# A minibinder for a DUF6916 family protein

The target is a DUF6916 family protein from Longimicrobium sp.

Target sequence: MPRLGAEPGTYDDFTIDRFLPRVGEVFHVVGEASEPIAILLSEITRLASDDSPIRTRMPFSLVFHAPPGVRLEQQIYRVENPEMEPFDCFLVPIGPDPFGMRFEAVYT

Starting design: ERRYVESPDGVRIFMEESDGRITIRAYVPRDMRLAPAAVFEALGLSEDDVEVERVKLEGRVLLIPLRRRPRR

Folding the sequences together gives this model.
């Protein structure tokens, strides 16, 4: 049972395993516009081996795709997915590709 | 080693393995979603025996590089 940050979807509760089943699912950034902004979870990367004694969590990153022309700044956004509680997610623009705009979230 | 599996749902899965590293490419039909666990099941891979390095969806191709875990 979590203590501080006990609300569902806190940063401390997230592991790579929470997101692996969600690849290919749409998430929504809420509260930024009159309608939610759809972003697609398109990539998950494991960022370290099993071998660090100082780590509390296996670090990983997520990449989301959004439609061309979507503009999100580097900041914390409220994000939703039907299979997860709403959560705050620090999104960093990392430049477009042929499938749209890309945003990264890193969990260390 | 190379392997190919086609699921009943029409997913075409290619696997290459060399030196304990595995690369899987799964071609997912339109209007279908495919989670990594279903790919592992189709290939007969136990999640306990592998470590996922990345999962990337690029168009309709799910790309999953893995490592085999050392045996006990």
């Amino acid at each position: 049972m979590p203590r501080l940050g006990a609300e569902p979807g806190t940063y401390d509760d997230f592991t790579i395993d929470r997101f692996l089943p969600r690849v290919g699912e749409v998430f929504h950034v809420v509260g930024e516009a009159s309608e939610p902004i759809a972003i697609l979870l398109s990539e998950i990367t494991r960022l370290a081996s099993d071998d660090s004694p100082i780590r509390t969590r296996m670090p990983f990153s997520l990449v989301f795709h959004a439609p061309p022309g979507v503009r999100l700044e580097q900041q914390i956004y409220r994000v939703e997915n039907p299979e997860m509680e709403p959560f705050d997610c620090f999104l960093v623009p990392i430049g477009p590709d042929p499938f749209g705009m890309r945003f990264e979230a890193v969990y260390t | 080693e190379r392997r190919y599996v086609e699921s009943p749902d029409g997913v075409r899965i290619f696997m290459e393995e060399s030196d304990g590293r595995i690369t899987i490419r799964a071609y997912v039909p339109r209007d279908m979603r495919l989670a990594p666990a279903a790919v592992f099941e189709a290939l007969g891979l136990s999640e306990d025996d592998v470590e996922v390095e990345r999962v990337k969806l690029e168009g309709r191709v799910l790309l999953i590089p893995l490592r085999r875990r050392p045996r006990r």

All structures and effects on binding described here come from computer prediction, not laboratory measurement.

## Around target Glu25, Glu43 and Arg46

The first candidate, R33Y/K56N, has sharply diminished predicted binding. In the starting design, binder Arg33 forms a salt bridge with target Glu25, and binder Lys56 rests against target Glu43. The variant cannot be placed reliably on the target. Removing two positive charges beside acidic residues is a plausible cause, though neither change is isolated.

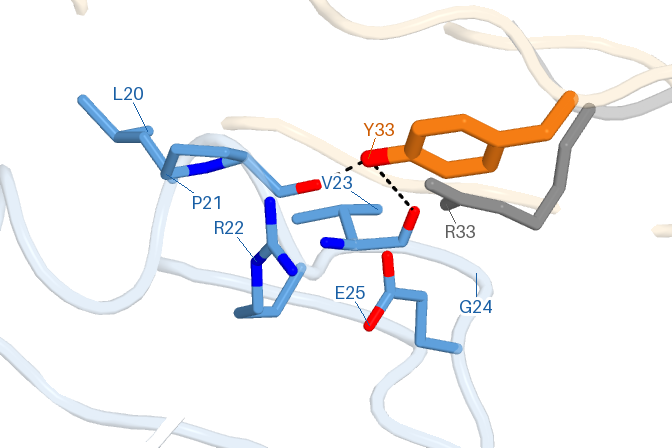
R33Y near target Val23, Gly24 and Glu25, with the old side chain gray, the new one orange and target residues blue. These views use one predicted model apiece and draw its polar contacts as dashes; the text goes by what most predictions agree on, which may be fewer bonds.

For E53D/E58Y/G59A, binding probably persists unchanged. Asp53 keeps the backbone hydrogen bond to target Arg46 and adds a salt bridge, while Tyr58 and Ala59 both touch target Phe99. Binder Arg67 now lies near Arg46, and their like charges may offset any gain. The starting sequence remains the working design.

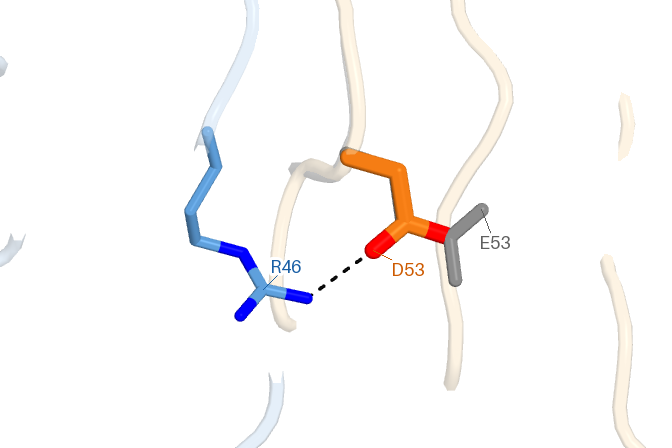
E53D beside target Arg46.

R54M/V55Y/K56H is predicted to be a far worse binder than the working design, with no dependable docking. Binder Arg54 pairs with target Glu43 and hydrogen-bonds to Thr45, while binder Val55 touches target Val23 and bonds to Ile44 through the backbone. Tyrosine may be too bulky here, and replacing Arg54 and Lys56 also strips positive charge from around Glu43.

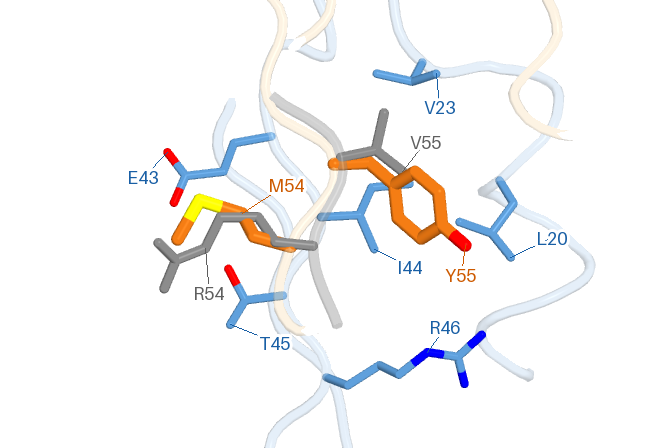
V55Y and R54M near target Val23, Glu43, Ile44 and Thr45.

Mutant V52A/L62V/R69E shows greatly reduced predicted binding and no convincing complex. Binder Val52 only brushes target Leu20 and Arg46, Leu62 grazes target Val23, and Arg69 has no lasting contact. Such light contacts explain little, although shrinking two hydrophobic residues might weaken the support for the binding strand.

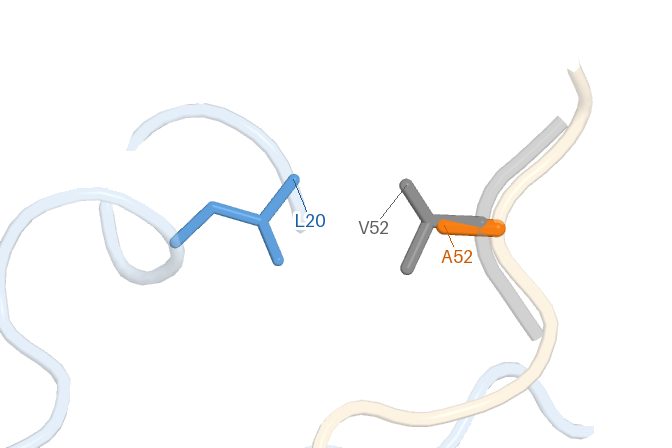
V52A near target Leu20, with the variant laid onto the earlier design's pose.

With E53P/G59A, binding probably deteriorates severely, and the model finds no trustworthy placement. Ala59 was tolerated in an earlier candidate, so suspicion falls on the proline. Binder Glu53 bonds to target Arg46 backbone to backbone, and proline, which lacks an amide hydrogen and fits strands poorly, would be expected to disrupt that pairing.

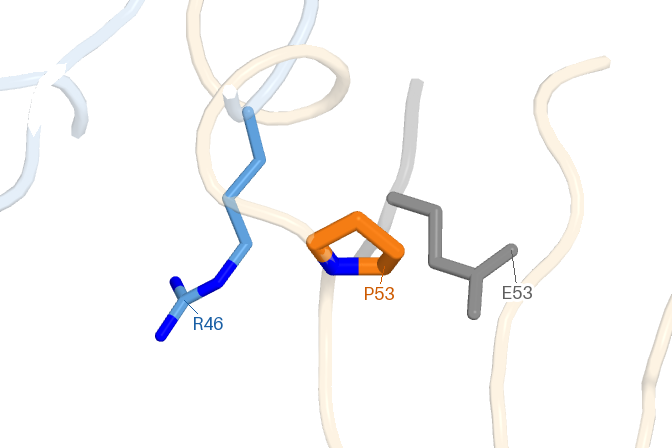
E53P beside target Arg46, with the variant laid onto the earlier design's pose.

E51R/R54K/E58D is modelled as about as good a binder as the working design. Arg51 gives up the salt bridge to target Arg46 and sits near that like charge, but finds a new partner in target Asp51. Lys54 preserves the bridge to target Glu43, and the shorter Asp58 scarcely reaches target Phe99. With both charges nearby, the target seems able to accommodate either sign at binder position 51.

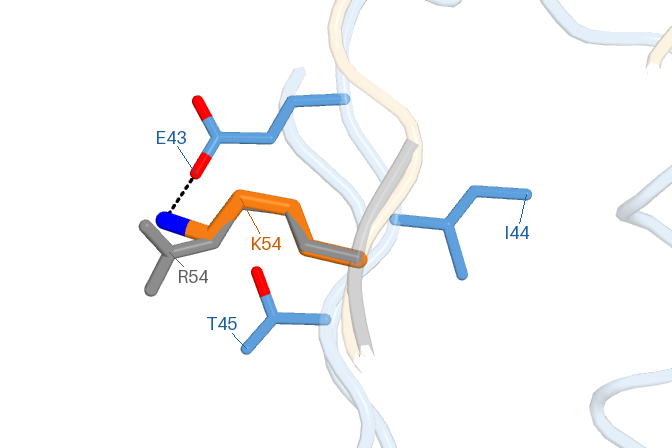
R54K beside target Glu43, Ile44 and Thr45.

Mutant E51D/R54Q/K56Q has much weaker predicted binding, and its position on the target becomes uncertain. It shortens the acid that pairs with target Arg46 and neutralizes both binder residues beside target Glu43. The combined loss of charge complementarity may be responsible, but no single change can be blamed. The working design is still the starting sequence.

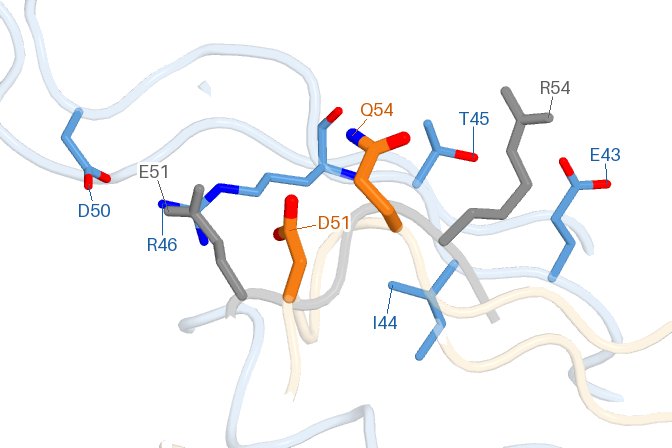
R54Q and E51D near target Glu43, Thr45, Arg46 and Asp50, with the variant laid onto the earlier design's pose.

## The binder's scaffold and the rim near target Pro21

For T23F/V50I, binding probably improves, and this candidate becomes the working design. Neither binder position touches the target consistently, before or after, so contacts do not explain the gain. The larger hydrophobic side chains, on the third and fourth strands, may steady the binder's own fold.

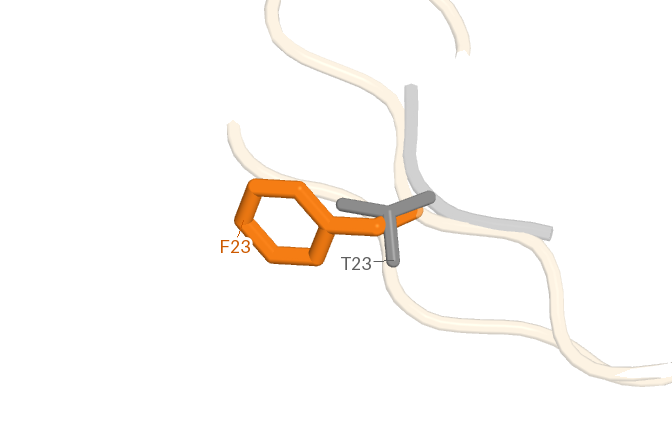
T23F, with no target residue close enough to be drawn.

A35T/P65A/L66V is predicted to be a better binder than the working design, and all three changes are carried forward. Loop residue Thr35 grazes target Pro21 just as alanine did, while positions 65 and 66, on the fifth strand, make no regular target contact. Elsewhere, binder Val52 settles against target Leu20, and Arg54 loses its packing against target Glu43 and its hydrogen bond to Thr45, keeping the salt bridge. Replacing a strand proline could let the sheet sit better, but the changes share the credit.

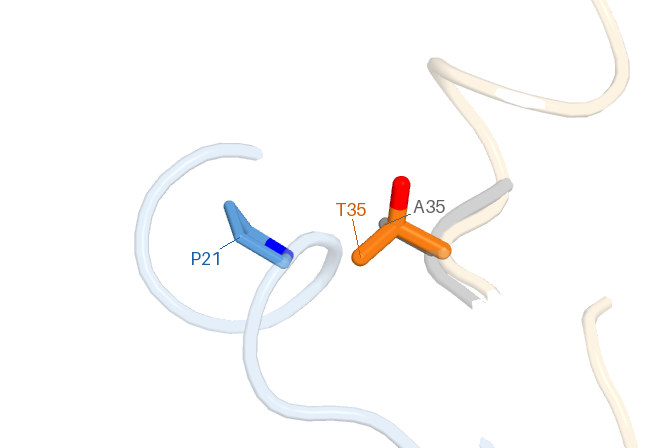
A35T beside target Pro21.

Mutant A38Q/D48R preserves predicted binding and is not adopted. These binder positions, in the helix and a loop, have no sustained target contact with either set of side chains, which may be why even a charge reversal makes little difference.

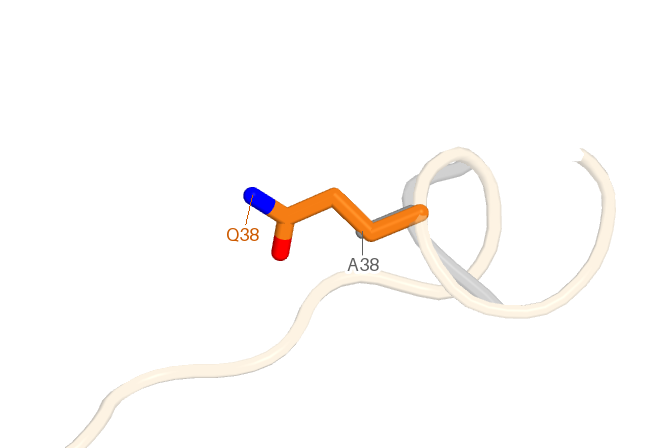
A38Q, with no target residue near enough to be shown.

## Along target Ser42 to Arg46 and the neighboring helix

For E53L/R54Q, binding is expected to stay level, and the working design stands. Leu53 retains the backbone bond to target Arg46, which needs no particular side-chain charge. Gln54 trades the salt bridge with target Glu43 for hydrogen bonds to Glu43 and Thr45. A neutral polar residue can evidently serve here, at least in this scaffold and with binder Lys56 present.

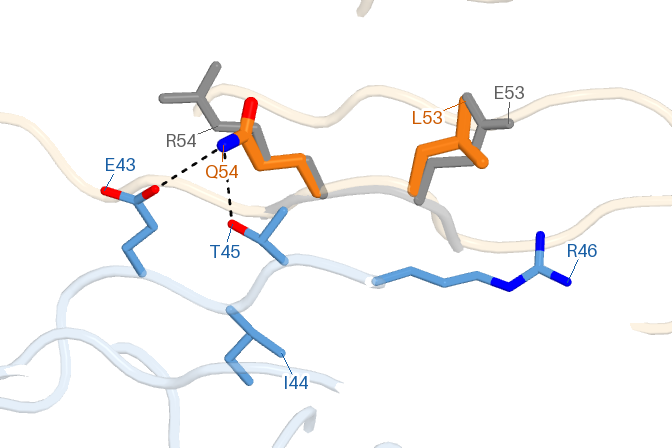
R54Q and E53L along target Glu43 to Arg46.

T35V/E53D/L57I is computed to bind as well as the working design, which stays in place. Val35 still only skims target Pro21, and Asp53 again adds a salt bridge to target Arg46. Ile57 keeps the backbone bond to target Ser42 and reaches Val23, while binder Arg33 and Pro36 gain contact with target Gly24 and Val23, respectively. These extra contacts bring no clear predicted benefit.

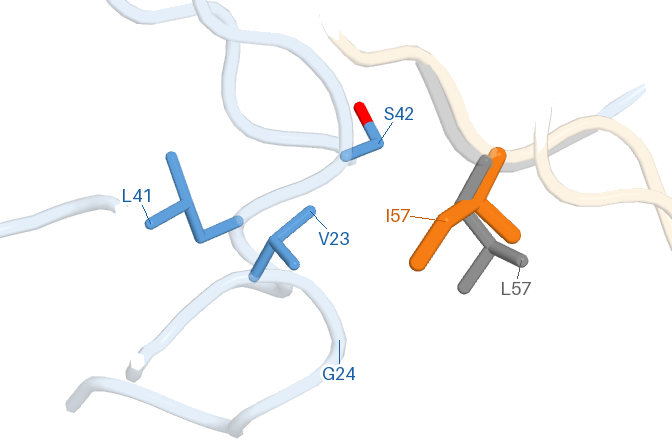
L57I near target Val23, Gly24, Leu41 and Ser42.

Mutant E51Q/K56R leaves predicted binding about where it was and is set aside. Gln51 replaces the salt bridge to target Arg46 with hydrogen bonds to Arg46 and Asp50, an apparently even exchange. Arg56 lies against target Glu43 as lysine did, conserving the charge, and binder Glu58 picks up contact with target Phe99.

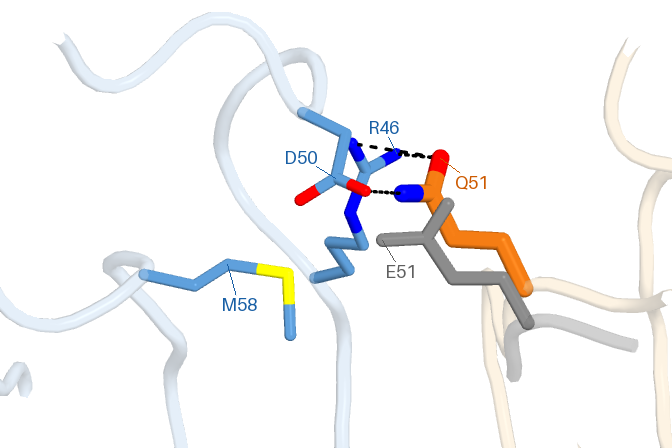
E51Q near target Arg46, Asp50 and Met58.

With R54Q/R67W, binding probably holds steady, so neither change is kept. Gln54 again hydrogen-bonds to target Glu43 and Thr45 in place of the salt bridge, and position 67 has no persistent contact as arginine or tryptophan. This second tolerated glutamine suggests that the earlier E51D/R54Q/K56Q result depended on the accompanying changes or the older scaffold.

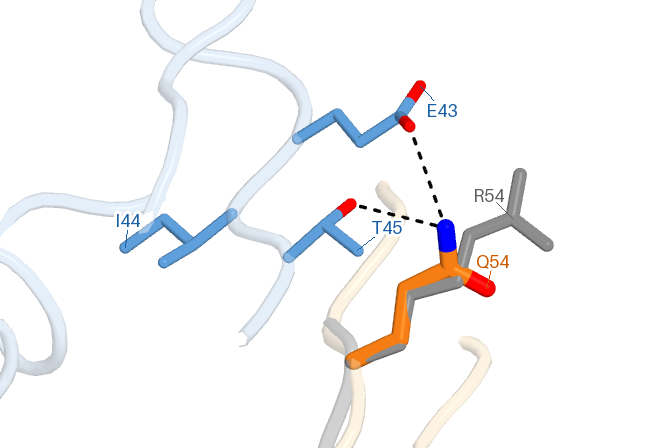
R54Q beside target Glu43, Ile44 and Thr45.

E53K/V55P/K56R is predicted to bind far worse than the working design and yields no credible docking. Arg56 has already been tolerated. The likelier cause is Pro55, which would disturb the backbone bond from binder Val55 to target Ile44 in the middle of the paired strand. Lys53 may contribute by bringing positive charge toward target Arg46.

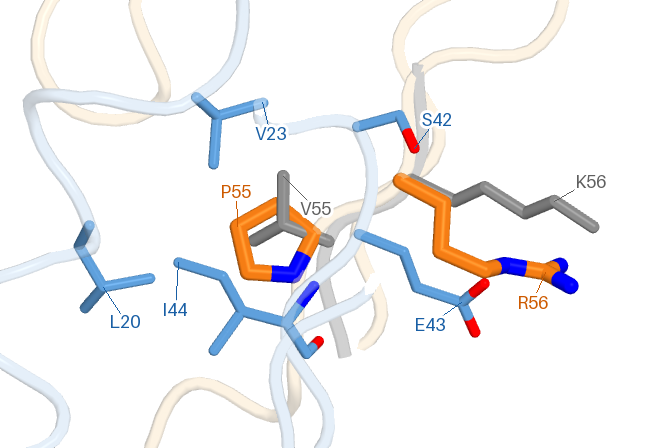
V55P and K56R near target Val23, Ser42, Glu43 and Ile44, with the variant laid onto the earlier design's pose.

Mutant V5E/T35A/A65S maintains predicted binding without displacing the working design. Binder positions 5 and 65 make no stable target contact, and Ala35 loses the faint touch on target Pro21. Since both alanine and valine are tolerated at 35, threonine is probably not the main source of the earlier gain.

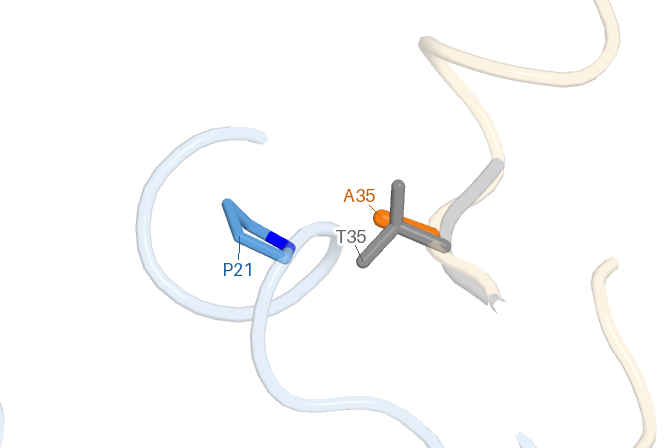
T35A near target Pro21.

## What this target wants from a binder

The best design overall carries T23F/A35T/V50I/P65A/L66V. It has a confidently modelled interface and is predicted to bind better than the starting design.

Final design: ERRYVESPDGVRIFMEESDGRIFIRAYVPRDMRLTPAAVFEALGLSEDDIEVERVKLEGRVLLIAVRRRPRR

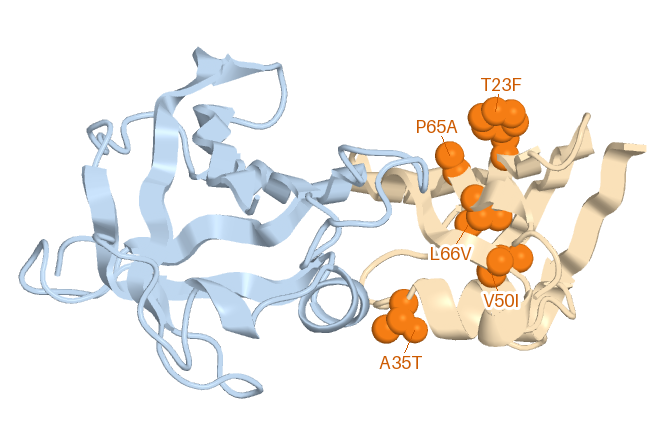
The whole final complex, with the target pale blue, the binder pale orange and side chains that differ from the start as orange spheres.

The predictions favor a regular binder strand paired with the target's, with backbone bonds from binder positions 53, 55 and 57 to target Arg46, Ile44 and Ser42. Position 53 accepts glutamate, aspartate or leucine, and 57 accepts leucine or isoleucine. Valines at 52 and 55 supply compact hydrophobic contacts with target Leu20 and Val23, and every candidate that replaces either fares much worse, though always alongside other changes.

Around this strand, the predictions favor long polar side chains. Binder Arg33 pairs with target Glu25 and hydrogen-bonds to the Val23 backbone, and is worth retaining. Near target Glu43, position 56 suits lysine or arginine, while 54 also accepts glutamine. Position 51, beside target Arg46, tolerates glutamate, glutamine or arginine.

The models argue against proline in the paired strand and against removing the positive charge at 56, although the evidence comes from combined changes. Extra contacts with target Phe99 or Val23 bring no evident reward. Both predicted gains come from changes with little or no direct target contact, which suggests preserving the strand pairing and refining the fold that supports it.